# Mutations in an antibody Fv directed at toxin HicA

The target is the bacterial toxin HicA: MTEKILGQMRREPTNVRFSALLKVCTQYFGEPRRSGTSHAVFKTPWPGDPRVNIQNDNGKAKAYQVRQVLQAIEKLTESQHAR

Starting Fv, with heavy and light chains each numbered sequentially: VH: QVQLVQSGAEVKKPGSSVKVSCKASGGTFRYSTIGWVRQAPGQGLEWVGSVFLSDGATNYARKFQGRVTITADKSSNIAYMELTSLRFEDTAVYYCARMQPSFTPSPGGHTGYYMDVWGQGTTVTVSS VL: QSALTQPPSASGSPGQSVTISCTGTYNDIGGFNSVSWYQQHAGKVPKLMIFEVSRRPSGVPDRFSGSKSGNTASLTVSGLQAEDEADYYCSSGTEKPGYIVFGGGTKLTVL

The two are predicted to dock like this:
């Protein structure tokens, strides 16, 4: 399911629905802490309590946040032990 | 191990162009941002711009806008920086670096970047 | 382009502590928690010492620490050693996504 959304995020970060980005972030980071309907905030497993923040822009996600989520997912992969 | 390896030193005439390459290896780079930083002799670090390898989206520092083009070849994990209309003051070491997002809370949801892996640098000398 | 102000030099004796400041505005340092610090020995490439204000990459000794108050970030080098003699640059994100700025640099001399 989210693999299809990840493909869209890579190909067309300017054309990703907020609801789709929310699904991807929820799968990777767990339940969001929301502040109304305008954005969602996700905890991360990294030291210092960093957060991933995504915003609803008239039903779409902001492209720079789509790219940051892709980088956050890559960072989750890198936080596994190096070979 | 993650490495960035840059193309070799260049000597150029004023008014010409230079294109520096930066090859990423030893890791996964498909969602990586490659930034470019220059340092003129005896001077500090100056951010030039960046490219997101996955889709080629760029950001350029205002000082370089109109003269710099940063591109990416996703299939080979190579980023390129081309600087045109070279001047004597463009003489510098040009570094590439992997820009990692900072995920700390900030107003408006913005996060910054830090540069955790650096290339060895490419010396560009502009000389008549 | 250099929006961040650092003192041009700093010094200390071996074993002492030195603090290097990095001052900006709300739109870079004050409103954002993305300050990083880079060490550069003469003729060498920069090396990341501190990121996200106060975090150290693996392999950086804990005598390097970072903090922020208001619009000023600080790098503190405790237990000063001869090899700490280098140039130090701060950097931060800005209100413009995907953009960063550097400080002018500080030359640290170990007396």
């Amino acid at each position: 399911m989210t693999e299809k959304i990840l493909g869209q995020m890579r190909r067309e970060p300017t054309n990703v629905r907020f609801s789709a980005l929310l699904k991807v972030c929820t799968q990777y980071f767990g339940e969001p802490r929301r502040s109304g309907t305008s954005h969602a905030v996700f905890k991360t497993p990294w030291p210092g309590d960093p957060r991933v923040n995504i915003q609803n822009d008239n039903g779409k996600a902001k492209a720079y946040q789509v790219r940051q989520v892709l980088q956050a997912i890559e960072k989750l992969t890198e936080s596994q032990h190096a070979r | 191990q993650v490495q960035l390896v840059q193309s070799g030193a260049e000597v150029k005439k004023p008014g010409s162009s230079v294109k520096v390459s930066c090859k990423a290896s030893g890791g996964t780079f498909r969602y990586s941002t490659i930034g470019w930083v220059r340092q003129a002799p005896g001077q500090g670090l100056e951010w030039v711009g960046s490219v997101f390898l996955s889709d080629g989206a760029t950001n350029y520092a205002r000082k370089f806008q109109g003269r710099v083009t940063i591109t990416a070849d996703k299939s080979s994990n190579i980023a390129y920086m081309e600087l045109t209309s070279l001047r004597f003051e463009d003489t510098a070491v040009y570094y590439c670096a992997r820009m990692q997002p900072s995920f700390t809370p900030s107003p408006g949801g913005h996060t910054g970047y830090y540069m955790d892996v650096w290339g060895q640098g490419t010396t560009v000398t502009v000389s008549s | 382009q250099s929006a961040l102000t650092q003192p041009p030099s700093a010094s200390g004796s071996p074993g002492q502590s030195v603090t290097i400041s990095c001052t900006g505005t709300y739109n870079d340092i004050g409103g954002f928690n993305s300050v990083s610090w880079y060490q550069q020995h003469a003729g060498k490439v920069p090396k990341l010492m501190i990121f996200e204000v106060s975090r150290r990459p693996s392999g950086v000794p804990d005598r390097f620490s970072g903090s922020k108050s208001g619009n000023t970030a600080s790098l503190t080098v405790s237990g000063l050693q001869a090899e700490d003699e280098a140039d130090y640059y701060c950097s931060s994100g800005t209100e413009k996504p995907g953009y960063i700025v550097f400080g002018g640099g500080t030359k640290l001399t170990v007396l």

All structures and binding outcomes here are computed predictions, and none comes from experiment.

1. Heavy Ser54 to Thr is combined with heavy Tyr113 to Thr. The serine, in CDR-H2, grazes target Arg10, and the tyrosine, in CDR-H3, makes marginal contact with target Gln68 and Gln71. The variant is predicted to bind more tightly than the starting design and becomes the baseline. Heavy Thr54 rests against Arg10, perhaps helped by its extra methyl group, while heavy Thr113 has no lasting contact with the target. Neither mutation can be credited separately.

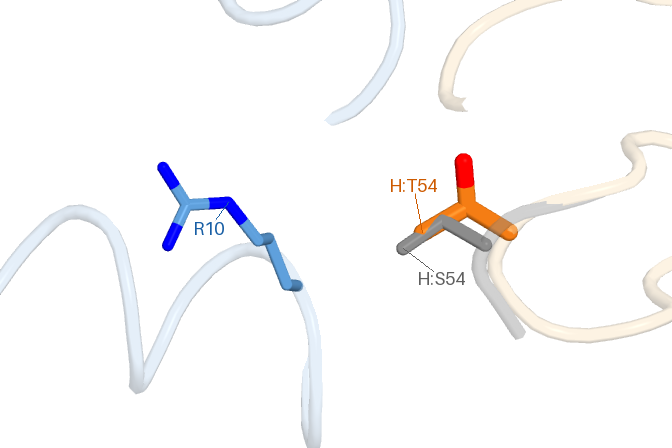
Heavy Ser54 to Thr beside target Arg10, with the old side chain in gray, the new one in orange and the target in blue. These views use one predicted model apiece and draw its polar contacts as dashes; the text counts only contacts that most of the models share.

2. Heavy Thr28 to Ser, in CDR-H1, accompanies heavy Thr54 to Arg. Thr28 brushes target Glu74 and Glu78, and Thr54 lies against target Arg10. Predicted binding is far weaker, and the baseline is kept. The variant yields no reliable binding arrangement. Repulsion between the new arginine and Arg10 is plausible, although the serine may also contribute.

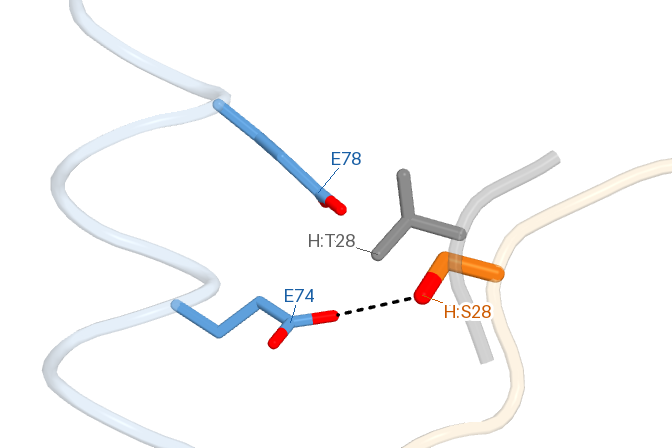
Heavy Thr28 to Ser, with target Glu74 and Glu78.

3. Heavy Asp55 to Trp replaces a CDR-H2 residue that lies against target Arg67 and forms a salt bridge with it. The variant greatly underperforms in silico and is dropped. Its contacts cannot be assigned with confidence, but a bulky, neutral indole cannot preserve the charge pair, which probably matters.

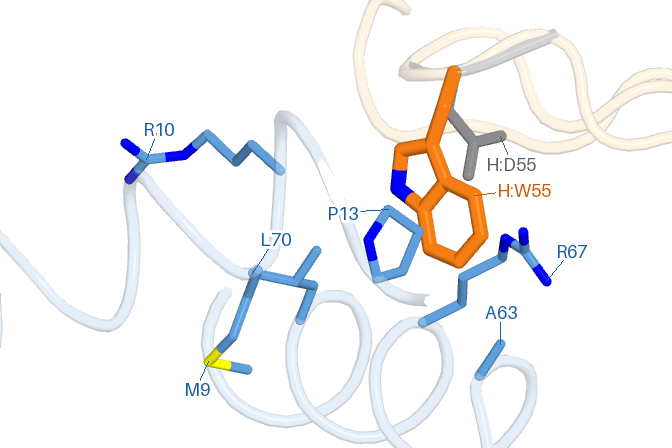
Heavy Asp55 to Trp, overlaid on the baseline pose near target Arg10, Pro13, Arg67 and Leu70.

4. Heavy Thr28 to Glu is paired with heavy Phe103 to Ile. Thr28 just reaches target Glu74 and Glu78. Phe103, in CDR-H3, sits against target Trp46, Pro50, Gln71 and Ala72, and its backbone hydrogen-bonds to that of target Arg51. The pair is predicted to be very harmful and is not retained. No dependable pose emerges. The glutamate may be repelled by its acidic neighbours, and isoleucine may fit poorly where a flat ring lay.

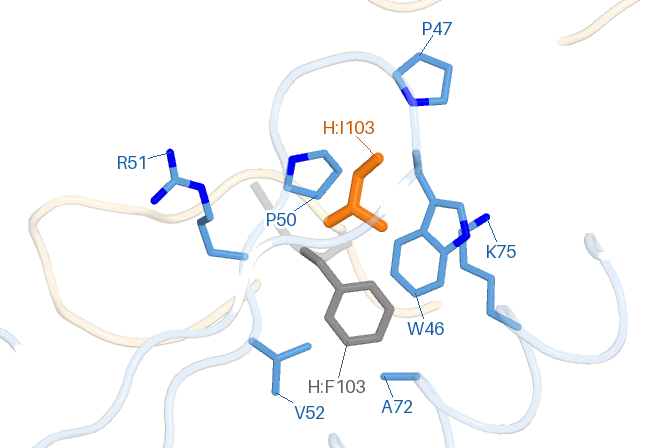
Heavy Phe103 to Ile, overlaid on the baseline pose among target Trp46, Pro50, Arg51 and Ala72.

5. Heavy Phe52 to Val changes a CDR-H2 ring that covers target Arg67 and Gln71. The variant is predicted to bind much more weakly, so phenylalanine stays. The new arrangement is uncertain, but valine is probably too short to span these two residues, which lie one helical turn apart.

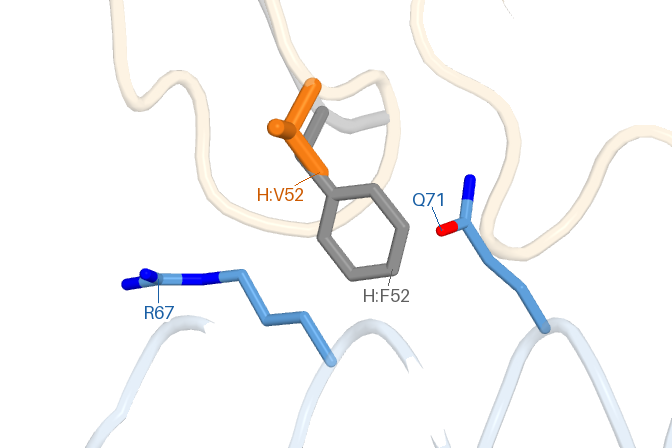
Heavy Phe52 to Val, with target Arg67 and Gln71.

6. Heavy Phe103 to Asn replaces only the ring that contacts target Trp46, Pro50, Gln71 and Ala72. Predicted binding is much weaker, and the baseline stands. The complex is not modelled reliably. A small polar amide is likely a poor substitute for an aromatic face in this largely nonpolar site.

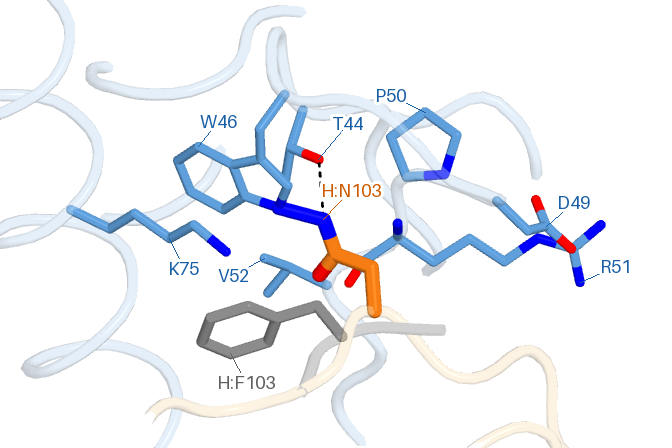
Heavy Phe103 to Asn, with target Trp46, Pro50, Arg51 and Val52.

7. Heavy Phe103 to Pro is combined with light Arg55 to Asn. Besides its ring contacts, Phe103 shares a backbone hydrogen bond with target Arg51, while light Arg55, in CDR-L2, hydrogen-bonds to the backbone of target Pro47. This variant underperforms by a wide margin in silico and is set aside. No trustworthy pose is available. Proline lacks both the aromatic ring and a backbone NH, and asparagine may fall short of Pro47, so either could be responsible.

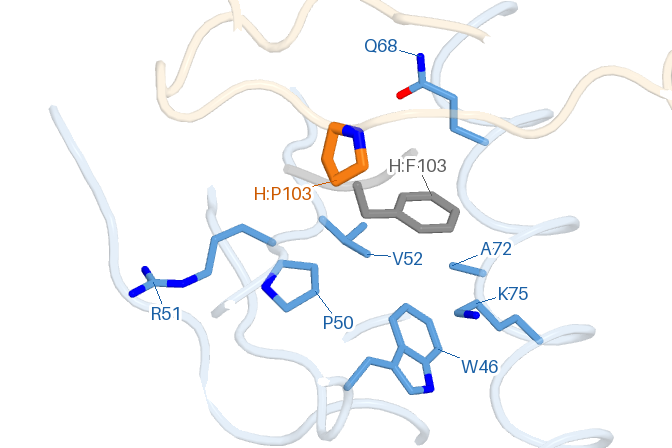
Heavy Phe103 to Pro, overlaid on the baseline pose near target Trp46, Pro50, Arg51 and Ala72.

8. Heavy Phe103 to Tyr adds a hydroxyl to the ring lying against target Trp46, Pro50, Gln71 and Ala72. The mutation is predicted to be harmless but brings no clear gain, so the baseline keeps phenylalanine. Tyrosine contacts target Trp46, Pro50, Val52, Gln68 and Ala72, preserves the backbone bond with Arg51, and hydrogen-bonds to the backbones of Gln68 and Ala72. Nearby, heavy His110 changes partners and heavy Thr111 loses its hydrogen bond to Gln68. The shared aromatic ring probably explains why tyrosine is tolerated.

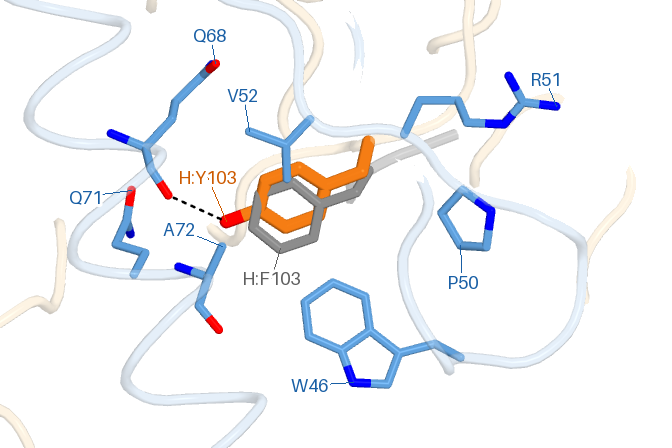
Heavy Phe103 to Tyr, with target Trp46, Pro50, Val52, Gln68 and Ala72.

9. Heavy Thr104 to Ile alters a CDR-H3 residue that only skims target Pro50. Predicted binding is stronger, and this variant becomes the baseline. Isoleucine settles against target Gly48 and Pro50, although heavy His110 loses its packing against target Tyr64. The larger, nonpolar side chain likely covers this glycine and proline surface more fully.

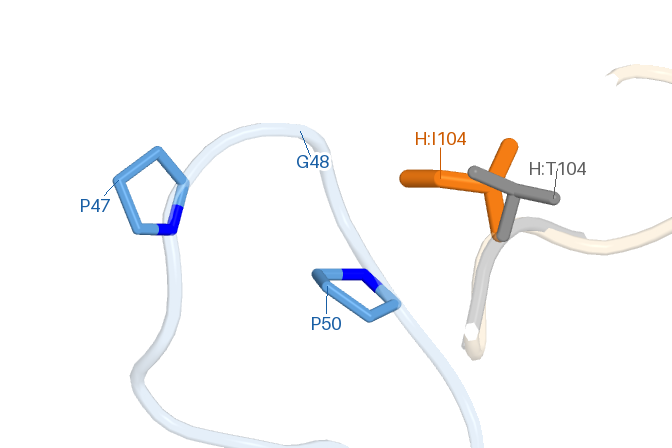
Heavy Thr104 to Ile, with target Pro47, Gly48 and Pro50.

10. Heavy His110 to Tyr changes a CDR-H3 residue in faint contact with target Tyr64. The variant outperforms the baseline in silico and replaces it. Tyrosine lies against target Arg51 and Asn53, and its backbone hydrogen-bonds to target Gln68. Heavy Phe103 also gains packing against Arg51. The larger ring may suit the flat guanidinium and amide groups on this target strand.

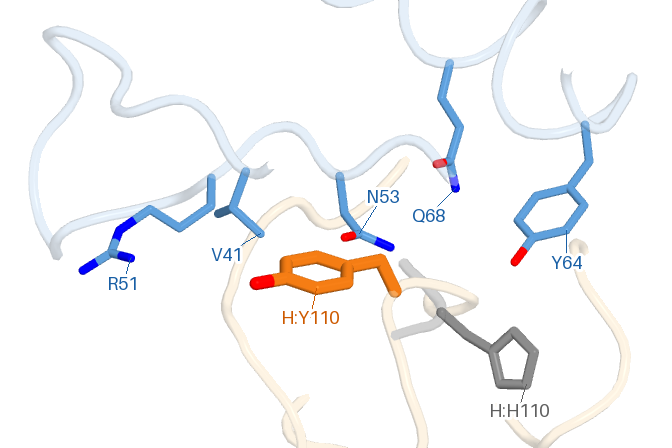
Heavy His110 to Tyr, with target Arg51, Asn53, Tyr64 and Gln68.

11. Light Pro97 to Glu replaces a CDR-L3 residue that rests on target Tyr64. The mutation is predicted to be very harmful, and proline is retained. Glutamate finds no stable partner on the target. Heavy Phe103 and Tyr110 both lose packing against target Arg51, and Phe103 also loses target Val52, although heavy Thr111 gains a hydrogen bond to target Gln68. Proline probably supplies a nonpolar face for Tyr64 and may help hold the neighbouring loops in place.

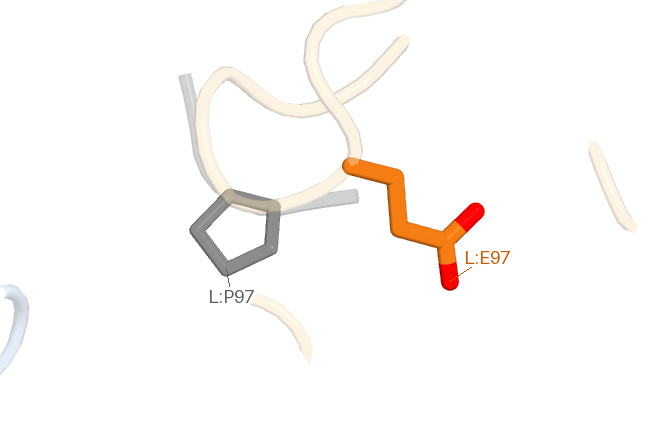
Light Pro97 to Glu, with the baseline binder overlaid on the new pose and no target residue near enough to draw.

12. Heavy Pro101 to Thr changes a CDR-H3 residue that sits against target Gln71. The variant is predicted to bind far more weakly and is discarded. With no reliable pose, contacts cannot explain the result. One possibility is that proline's rigidity shapes the loop that presents heavy Phe103.

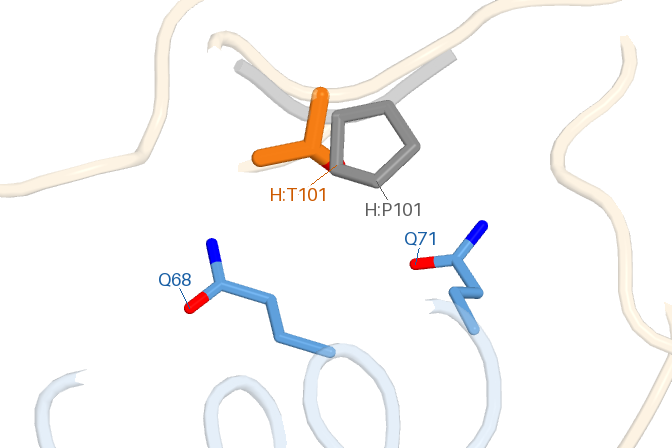
Heavy Pro101 to Thr, overlaid on the baseline pose beside target Gln68 and Gln71.

13. Heavy Tyr31 to Val is paired with heavy Phe52 to Arg. Tyr31, in CDR-H1, contacts target Arg10, Leu70, Gln71 and Glu74, hydrogen-bonding to Arg10 and, through its backbone, to Gln71. Phe52 covers target Arg67 and Gln71. Predicted binding is far weaker, leaving the baseline unchanged. The binding geometry is unresolved. Losing two aromatic surfaces and placing a positive charge near Arg67 are plausible causes that cannot be separated here.

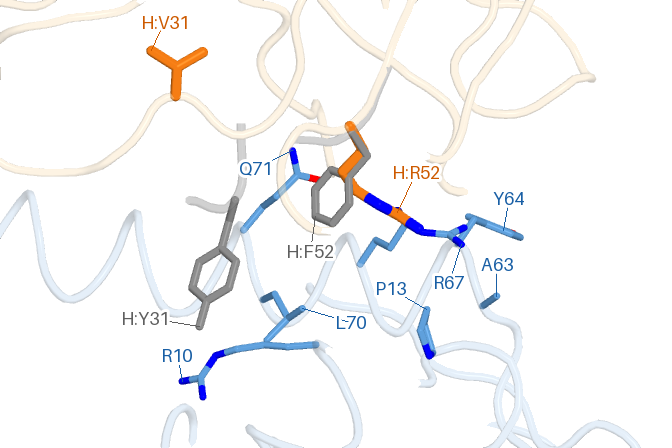
Heavy Tyr31 to Val and heavy Phe52 to Arg, overlaid on the baseline pose near target Arg10, Arg67, Leu70 and Gln71.

14. Heavy Asp55 to Tyr substitutes the salt-bridge partner of target Arg67. In silico the variant underperforms severely, and aspartate stays. No convincing pose results. As with tryptophan, the likely cost is the lost negative charge, although added bulk could matter in both cases.

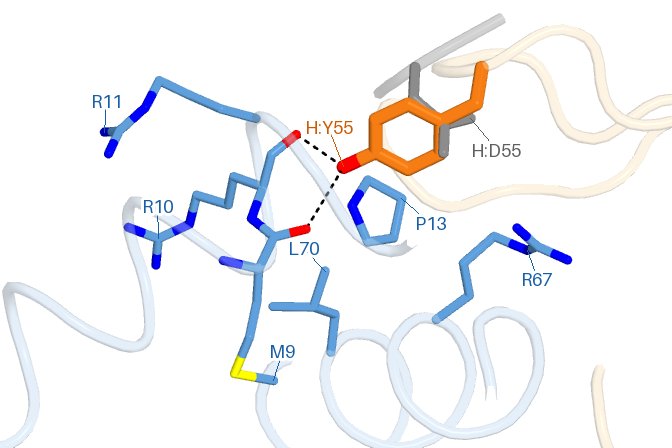
Heavy Asp55 to Tyr, with target Arg10, Pro13, Arg67 and Leu70.

15. Heavy Tyr31 to Trp accompanies light Arg55 to Gln. Tyr31 hydrogen-bonds to target Arg10 and Gln71 and also contacts Leu70 and Glu74, while light Arg55 lies against target Pro47 and bonds to its backbone. The variant is predicted to bind much more weakly and is not adopted. Tryptophan touches the same four residues but trades both hydrogen bonds for one to Glu74, and glutamine only grazes target Pro47 and Gly48. Heavy Thr28 gains a hydrogen bond to Glu74, and heavy Pro101 reaches target Gln68. These gains apparently fail to offset the losses at one or both mutated sites.

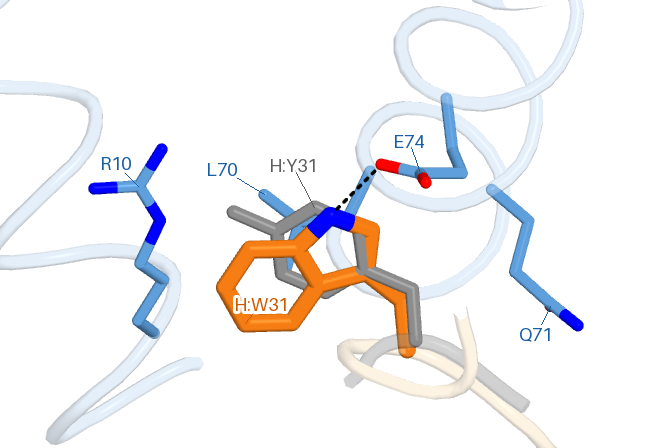
Heavy Tyr31 to Trp, with target Arg10, Leu70, Gln71 and Glu74.

The best design overall is variant 10: VH: QVQLVQSGAEVKKPGSSVKVSCKASGGTFRYSTIGWVRQAPGQGLEWVGSVFLTDGATNYARKFQGRVTITADKSSNIAYMELTSLRFEDTAVYYCARMQPSFIPSPGGYTGTYMDVWGQGTTVTVSS VL: QSALTQPPSASGSPGQSVTISCTGTYNDIGGFNSVSWYQQHAGKVPKLMIFEVSRRPSGVPDRFSGSKSGNTASLTVSGLQAEDEADYYCSSGTEKPGYIVFGGGTKLTVL

It carries four heavy-chain mutations: Ser54 to Thr, Thr104 to Ile, His110 to Tyr and Tyr113 to Thr. It is predicted to bind far more tightly than the starting design, and its interface is modelled with moderate confidence.

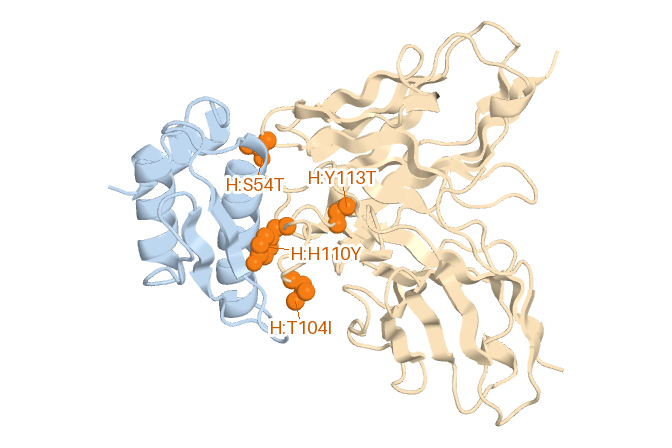
The whole final complex, with HicA in pale blue, the Fv in pale orange and the side chains that differ from the start as orange spheres.

Against HicA, the predictions favor aromatic cover over the target helix from Arg67 to Glu74, supplied by heavy Tyr31 and Phe52, with an acidic heavy Asp55 facing Arg67. Heavy position 103 needs an aromatic ring, either Phe or Tyr, between that helix and target Trp46 and Pro50. Predicted binding improves when marginal contacts are filled out, with a nonpolar Ile at heavy 104 against target Gly48 and Pro50, and a Tyr at heavy 110 against target Arg51 and Asn53. The prolines at heavy 101 and light 97 are worth keeping. So are heavy Tyr31, heavy Thr54 and light Arg55, although the evidence for these three comes only from paired mutations. The predictions disfavor nonaromatic replacements for the interface rings, bulky neutral residues in place of the salt bridge and, more tentatively, new charges placed beside like charges on the target.